# Fitting a minibinder to a collagen-like protein

A lone tyrosine sits among arginine and lysine side chains on the strands that form this binding site, with small residues and a proline in the adjoining loops. The target is a collagen-like protein from Streptomycetaceae, and its partner is a helical minibinder of 94 residues.

Target sequence: MAMRGTPARRAAVVGGPLVGVLREVDRRSRSTTRVRGPVAQPVEGREGPPGPQGPPGPPATRTAAAVVETGADGSVRWDFAEAFAAPPVVGALLVTPGGGQLLTATLEEVTAAYAVVRVWRHKGGRSYAADPGQAVHLTATAAS

Starting binder: SKELEKIVDDFLDALEAEPADTARQGRFRNKFLDALEDLWDEVENGELSEEDFYNMVMEVAEDLDLYNDNFTPEQREALKEFLEDYEEAYDKEQ

Backbone model:
């Protein structure tokens, strides 16, 4: 039995969810990738500016930071400006969109040269890829 | 029906597993997933028949232009297979 009737068209599909998502995407698109924020040089246990004569302190722990937006499948690939010696410790914090969406991030891959984060949207007990344009604040800290 | 619920659940899982190639495709997949979840909630609440669900899903897919570039070829195939499986299972239960 073919179920291809012509039911009364639901305006909500054409007007409601599509319109709402387009406004949200436009808001996120204006949240462009910023110039890399201040790189916090890790604070070693050393006090203030040293005199020039002493031996150097331990190398500062390298850190990197970026704000990157998700692509089509909710993922972010962040290529480090300079590779780390080993895969770094990566942190991610999401900018929550309006409307109370529940978002989470998972770290899918980390190498010395890049990291991949996937952002998930949760609705109805299911997890989907987040909309493209979701801003993610990323940090990478040298593991050793 | 539990068989129809499983077919819907399996399709939603398949769409989650298929990558979108473009930002537009990702947005339209999410619009479609949202619509399906809302429509299936109405079926579970007794506010929409399982037959009307099928017809409305076809309508949503056409309105979102999902048989074209708003879905990937893999997603288009999954949608067609889903509609065929749903209709077949519905017809068997009548």
């Amino acid at each position: 039995m073919a179920m291809r009737g012509t039911p009364a068209r639901r305006a909500a599909v054409v007007g409601g969810p599509l319109v709402g998502v387009l406004r949200e995407v436009d808001r996120r698109s204006r949240s462009t990738t910023r110039v890399r924020g201040p790189v916090a040089q890790p604070v070693e246990g050393r006090e203030g500016p040293p005199g020039p004569q002493g031996p150097p302190g331990p190398p500062a722990t390298r850190t990197a930071a970026a704000v990157v937006e998700t692509g089509a499948d909710g993922s972010v690939r962040w290529d480090f400006a300079e590779a780390f010696a080993a895969p770094p410790v990566v942190g991610a914090l999401l900018v929550t969109p309006g409307g109370g969406q529940l978002l989470t991030a998972t770290l899918e891959e980390v190498t010395a040269a890049y990291a991949v984060v996937r952002v998930w949207r949760h609705k109805g007990g299911r997890s989907y890829a987040a909309d493209p344009g979701q801003a993610v604040h990323l940090t990478a800290t040298a593991a050793s | 029906s539990k068989e129809l619920e499983k077919i819907v659940d399996d399709f939603l899982d398949a769409l989650e597993a298929e990558p979108a190639d473009t930002a537009r495709q990702g947005r339209f997949r999410n619009k479609f997933l949202d619509a399906l979840e809302d429509l299936w909630d109405e079926v579970e609440n007794g506010e929409l028949s399982e037959e009307d669900f099928y017809n409305m899903v076809m309508e949503v897919a056409e309105d979102l232009d999902l048989y074209n570039d708003n879905f990937t070829p893999e997603q288009r195939e999954a949608l067609k297979e889903f509609l065929e499986d749903y209709e077949e299972a519905y017809d068997k239960e009548q």

Every structure and binding effect here is computed, not measured. At the outset, binder helices 1 and 2 meet that tyrosine, target Y128, and its basic neighbours R121, K123 and R126. Each step makes substitutions in the baseline, the best binder so far.

## Step 1

Problem: How does Y90->F affect the favourability of binding?

Solution: It is predicted to be about the same, and the baseline stays. Binder Y90, in helix 4, has no lasting target contact. Removing its hydroxyl leaves the binder's placement uncertain, so this result says little about the interface.

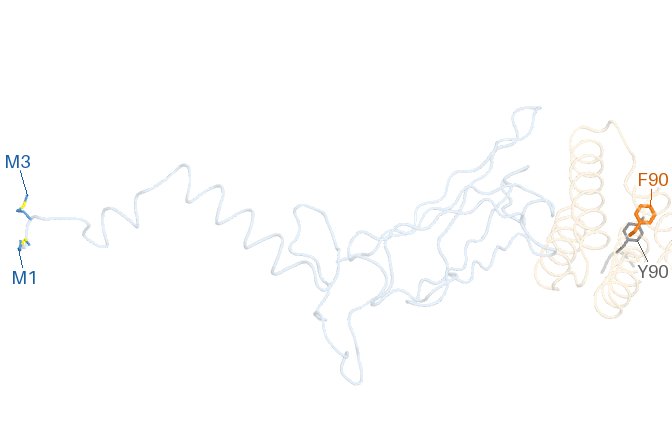
Y90->F, with the old side chain in gray, the new one in orange, and target M1 and M3 in blue. Dashes in these pictures mark polar contacts in a single prediction; the text counts only contacts that most of the models share.

## Step 2

Problem: What binding outcome is expected from L33->R?

Solution: Binding is likely impaired, so leucine stays. Binder L33, in helix 2, rests against target Y128, whereas the arginine variant cannot be placed reliably. A long, charged side chain probably suits this ring less well than a compact hydrocarbon.

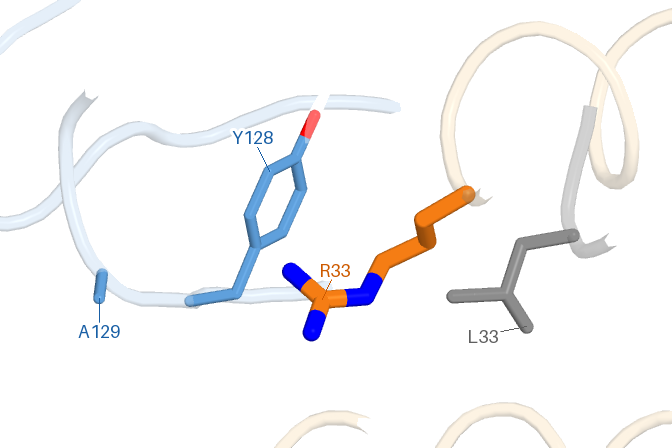
L33->R with target Y128 and A129.

## Step 3

Problem: Should G26->S with D91->E leave binding intact, or change it?

Solution: The prediction leaves it intact, and neither is kept. In helix 2, binder G26 only grazes target A72 and P132. Serine packs against both and hydrogen-bonds to the A72 backbone, but the binder shifts and its E37 stops packing on target Y128. Binder position 91 makes no stable contact either way.

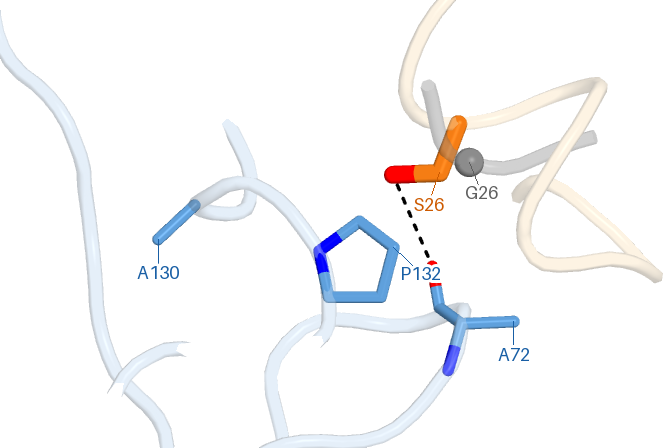
G26->S with target A72, A130 and P132.

## Step 4

Problem: With R29->K, would the binder hold the target more firmly?

Solution: Yes, far more firmly in the model, and this becomes the baseline. Binder R29, in helix 2, merely brushes target A72, D73 and A129, while lysine forms a salt bridge with D73. As the pose adjusts, binder D9 packs against target R126 and binder N30 hydrogen-bonds to target R121. The charge is unchanged, so the shorter side chain may simply position it better.

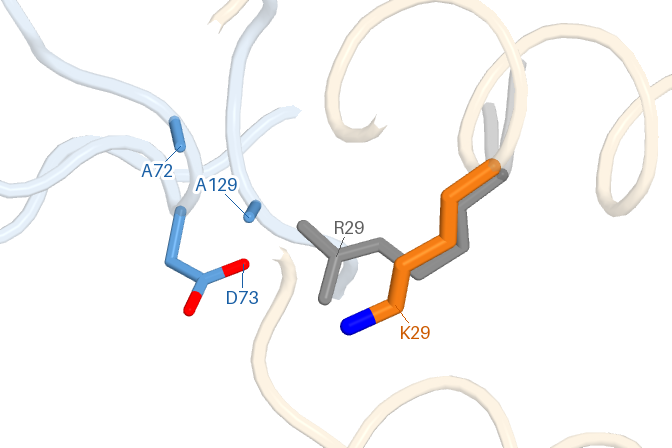
R29->K with target A72, D73 and A129.

## Step 5

Problem: Would L12->N with A20->Y tighten or loosen the grip?

Solution: They are predicted to loosen it greatly, and both are dropped. Binder L12, in helix 1, lies against target R126, and the backbone of binder loop residue A20 hydrogen-bonds to target D73. The variant has no dependable pose. Lost nonpolar packing, crowding by tyrosine, or both could be responsible.

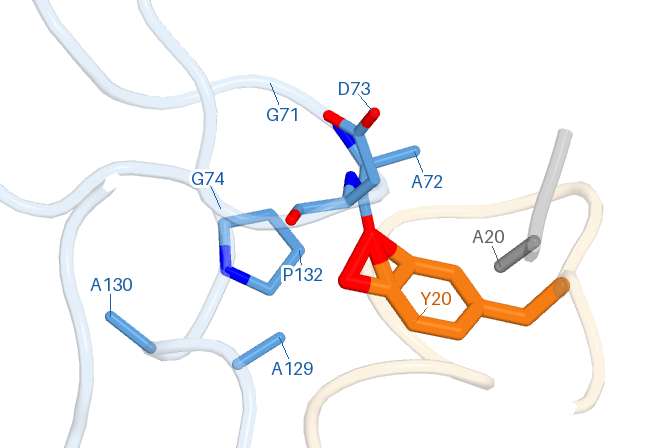
A20->Y with target residues including A72, D73 and P132.

## Step 6

Problem: Does E37->I reduce binding?

Solution: No, predicted binding increases, and isoleucine joins the baseline. Binder E37, in helix 2, packs on target K123 and Y128, with a salt bridge to R126 and a hydrogen bond to Y128. Isoleucine gives up the polar links and packs against all of these residues, while binder E16 gains a salt bridge to target R126 amid other rearrangements. The ring and the hydrocarbon stems of the basic residues appear to welcome a nonpolar partner.

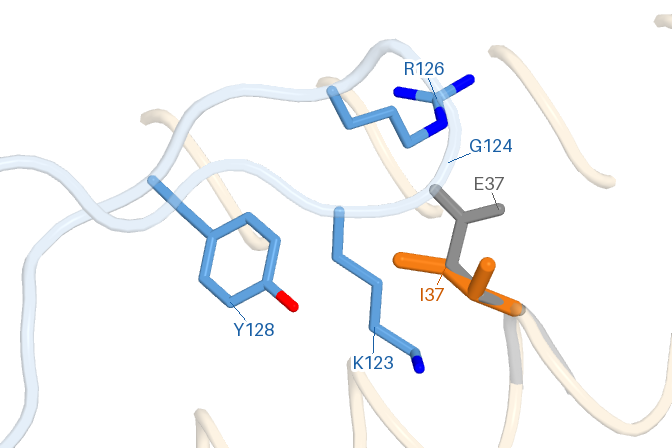
E37->I with target K123, R126 and Y128.

## Step 7

Problem: What does E42->A do to the favourability of binding?

Solution: It is essentially unaffected in the calculation, so the baseline stands. Neither side chain at this helix 2 position engages the target steadily. Binder A20 slips off target A72 at no evident cost.

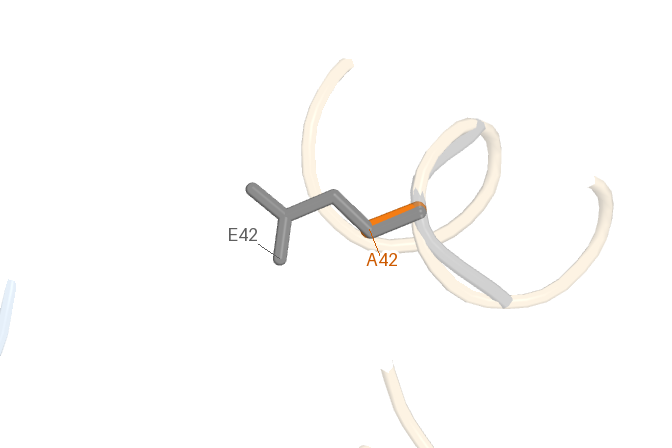
E42->A, with no target residue near enough to draw.

## Step 8

Problem: How should E51->I with D52->Y compare with the baseline?

Solution: Binding is likely comparable, and neither is adopted. Both original helix 3 residues lack steady target contacts, as does the isoleucine. Tyrosine packs against target G5, T6 and P7. The shifted pose adds packing elsewhere but brings binder R24 near target R30, and these like charges may offset any gain.

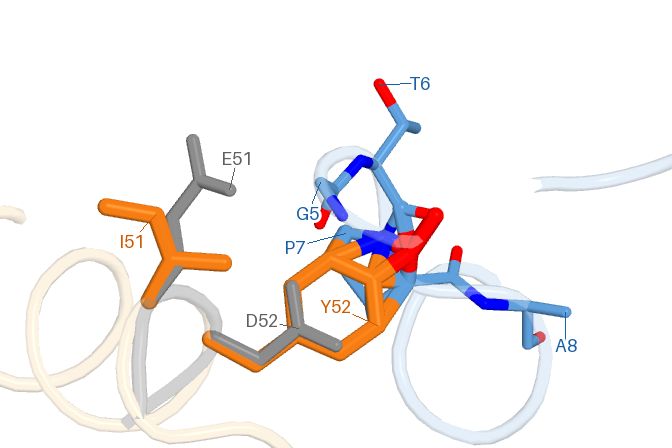
D52->Y and E51->I with target G5, T6, P7 and A8.

## Step 9

Problem: Should D34->Y preserve binding, or change it?

Solution: Expect a change, much for the worse, so aspartate stays. Binder D34, in helix 2, forms a salt bridge with target R121, packs against K123 and hydrogen-bonds to Y128. With tyrosine, no convincing pose emerges. A bulky neutral ring probably cannot replace a small acid in this basic cluster.

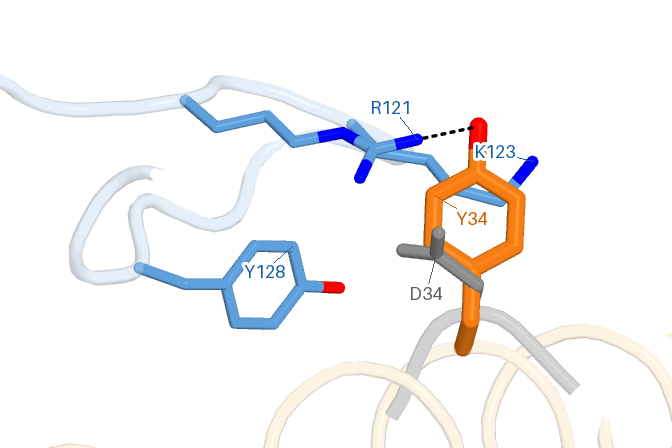
D34->Y with target R121, K123 and Y128.

## Step 10

Problem: Would a binder carrying L39->T hold on more firmly?

Solution: No, its predicted hold is about as firm as before, and leucine remains. The pose moves, but neither leucine nor the smaller, more polar threonine keeps contact with the target from this helix 2 position.

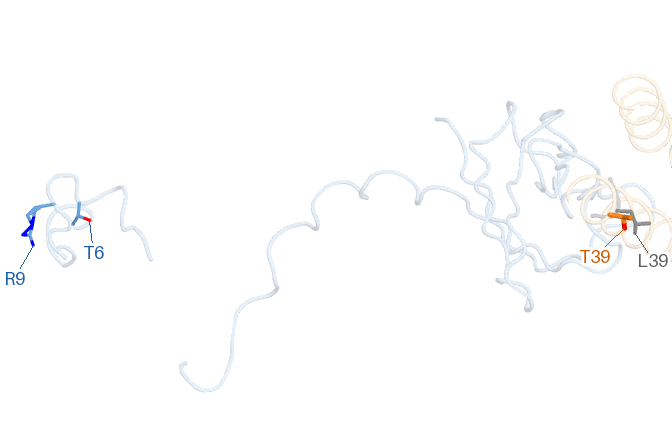
L39->T with target T6 and R9.

## Step 11

Problem: Would G26->I with L39->Y tighten the grip or loosen it?

Solution: They loosen the modelled grip and are discarded. Isoleucine packs on target A72 and P132, which glycine hardly reaches, but binder A20 loses its packing on A72. Binder position 39 still has no steady contact. The branched side chain may be too bulky here, although the tyrosine could also be responsible.

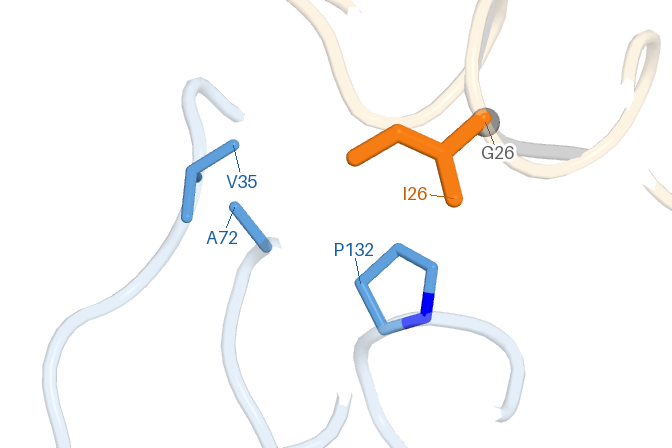
G26->I with target V35, A72 and P132.

## Step 12

Problem: Does E16->K with D34->Q reduce binding?

Solution: Yes, predicted binding falls sharply, and the baseline is retained. Binder E16, in helix 1, pairs with target R126, as binder D34 does with target R121. Reversing one charge and neutralizing the other leaves no trustworthy pose. Weaker attraction to the basic patch is plausible, but neither substitution is tested alone.

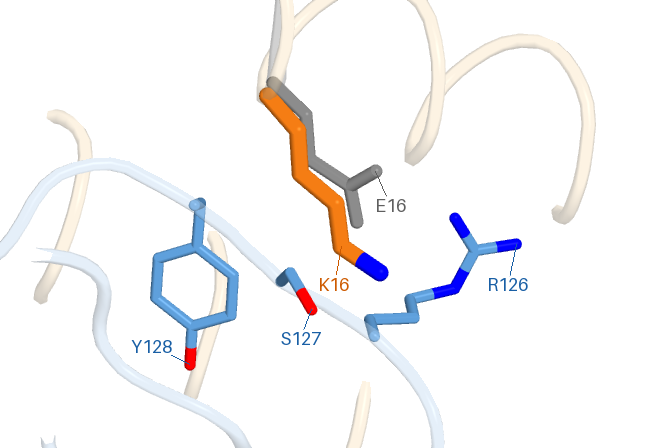
E16->K with target R126, S127 and Y128.

## Step 13

Problem: How does F28->M with I37->E affect the favourability of binding?

Solution: It goes down in the prediction, and neither is kept. Glutamate restores the salt bridge to target R126 and the hydrogen bond to Y128, but binder N30 stops packing on that ring and binder D34 loses its hydrogen bond to it. This agrees with step 6, though the change at binder position 28, which has no steady target contact, may contribute.

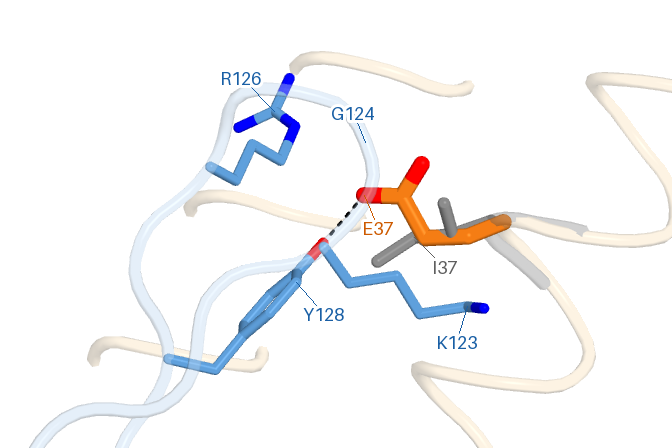
I37->E with target K123, R126 and Y128.

## Step 14

Problem: What is the expected outcome of E42->Q?

Solution: Binding is likely comparable to the baseline, which stays. The pose shifts, but neither acid nor amide makes a lasting target contact. Together with step 7, this suggests that charge matters little at binder position 42.

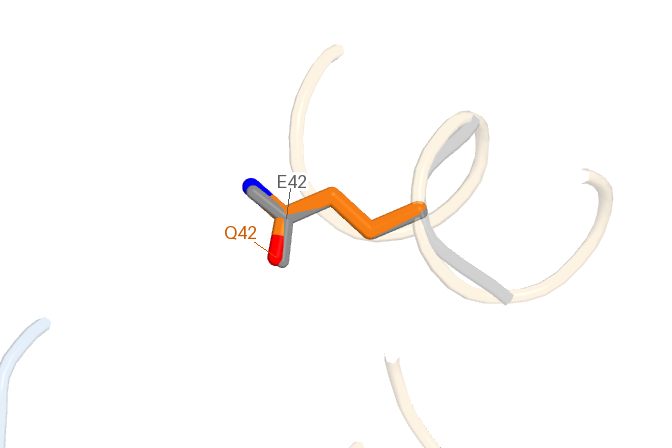
E42->Q, with no target residue close enough to show.

## Step 15

Problem: Should L33->W leave binding as it is, or alter it?

Solution: It is predicted to make binding far worse, so leucine is kept. Tryptophan still packs on target Y128 and also reaches R126. However, binder E16 loses its salt bridge to target R126, and binder I37 comes off target Y128. The large ring seems to displace its neighbours, suggesting that size matters here as well as hydrophobicity.

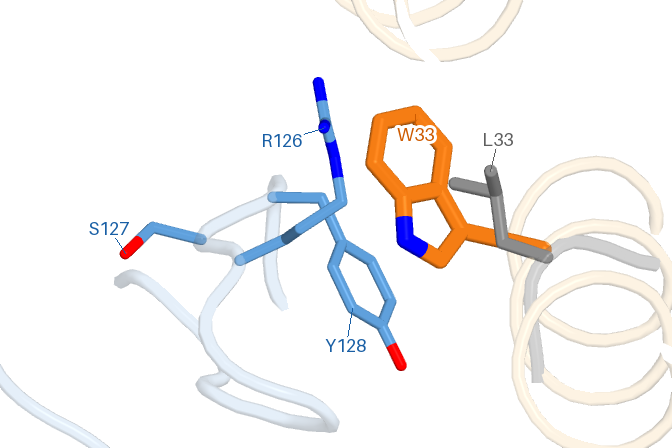
L33->W with target R126, S127 and Y128.

## Step 16

Problem: Given A23->D and G26->A, would the binder hold more firmly?

Solution: Yes, a firmer hold is predicted, and both enter the baseline. In helix 2, binder position 23 packs on target P132 before and after. Alanine at binder position 26 turns a glancing touch into packing against target A72 and P132, although binder A20 leaves A72. A methyl group may fill the gap and steady the helix, but the credit cannot be divided between the substitutions.

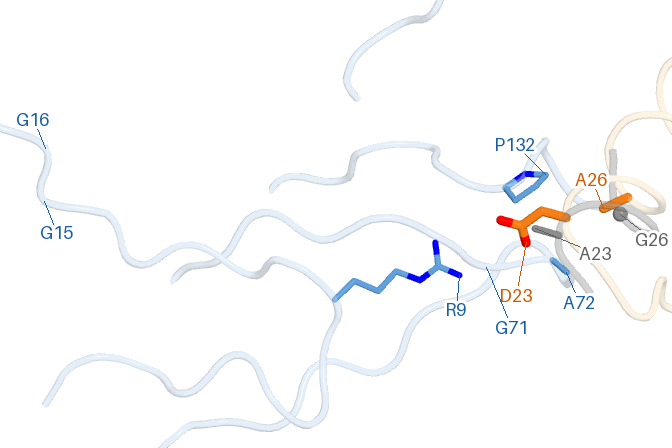
A23->D and G26->A with target residues including G71, A72 and P132.

## Step 17

Problem: Would R27->V with D34->I tighten or loosen the hold?

Solution: They loosen the computed hold severely, and both are rejected. Binder R27, in helix 2, lies against target P132 and hydrogen-bonds to its backbone, while binder D34 engages target R121, K123 and Y128. The variant cannot be positioned with confidence. Neither new side chain can form polar bonds, so either could explain the loss.

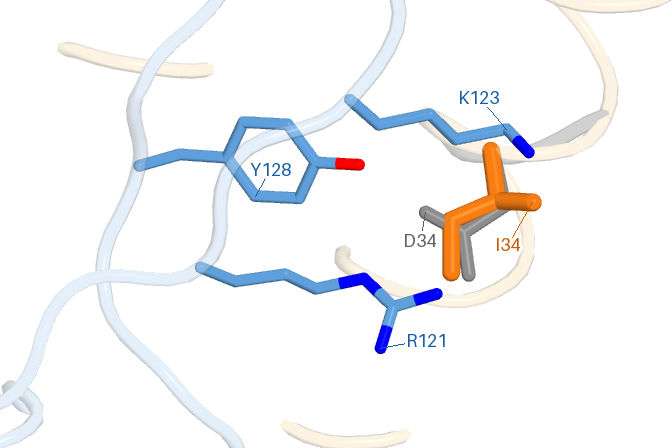
D34->I with target R121, K123 and Y128.

## Step 18

Problem: Does E16->R reduce binding?

Solution: Yes, it greatly reduces predicted binding, and glutamate stays. Arginine keeps the packing on target R126 and Y128 and adds a hydrogen bond to the backbone of target S127. Yet target R126 loses its salt bridges to binder positions 16 and 13. A positive charge beside that arginine probably disrupts the surrounding acidic contacts.

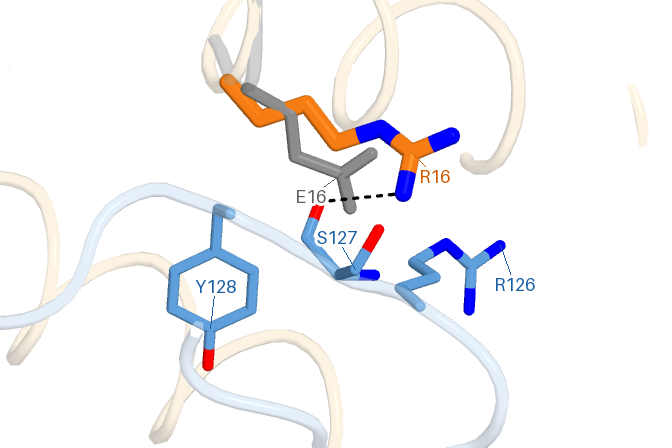
E16->R with target R126, S127 and Y128.

## What does this target want from a binder?

The best design carries A23->D, G26->A, R29->K and E37->I. It is predicted to bind far better than the starting binder, and its interface is modelled with confidence.

Final binder: SKELEKIVDDFLDALEAEPADTDRQARFKNKFLDALIDLWDEVENGELSEEDFYNMVMEVAEDLDLYNDNFTPEQREALKEFLEDYEEAYDKEQ

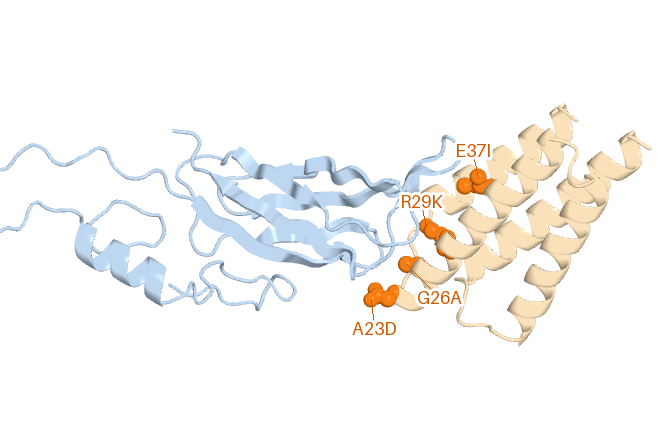
The whole final complex, with the target in pale blue, the binder in pale orange and side chains that differ from the start as orange spheres.

The predictions favour acids facing the basic strands. Binder D9, D13 and E16 pair with target R126, binder D34 with target R121, and binder D38 with target K123. Among these charges they favour medium-sized nonpolar side chains: binder L12 against target R126, binder L33 against target Y128, and binder I37 across target K123, R126 and Y128.

Toward the target's loops, binder N30 and R27 supply hydrogen bonds, while binder D23 and A26, favoured as a pair, pack on target P132. Lysine is strongly preferred to arginine at binder position 29, although its salt bridge to target D73 is not among the final contacts.

The predictions argue against a positive charge at binder position 16, arginine or tryptophan at 33, and glutamate in place of isoleucine at 37. Every variant lacking binder D34 also fares far worse. Added contacts alone do not assure better predicted binding, especially when a larger side chain gains them at its neighbours' expense.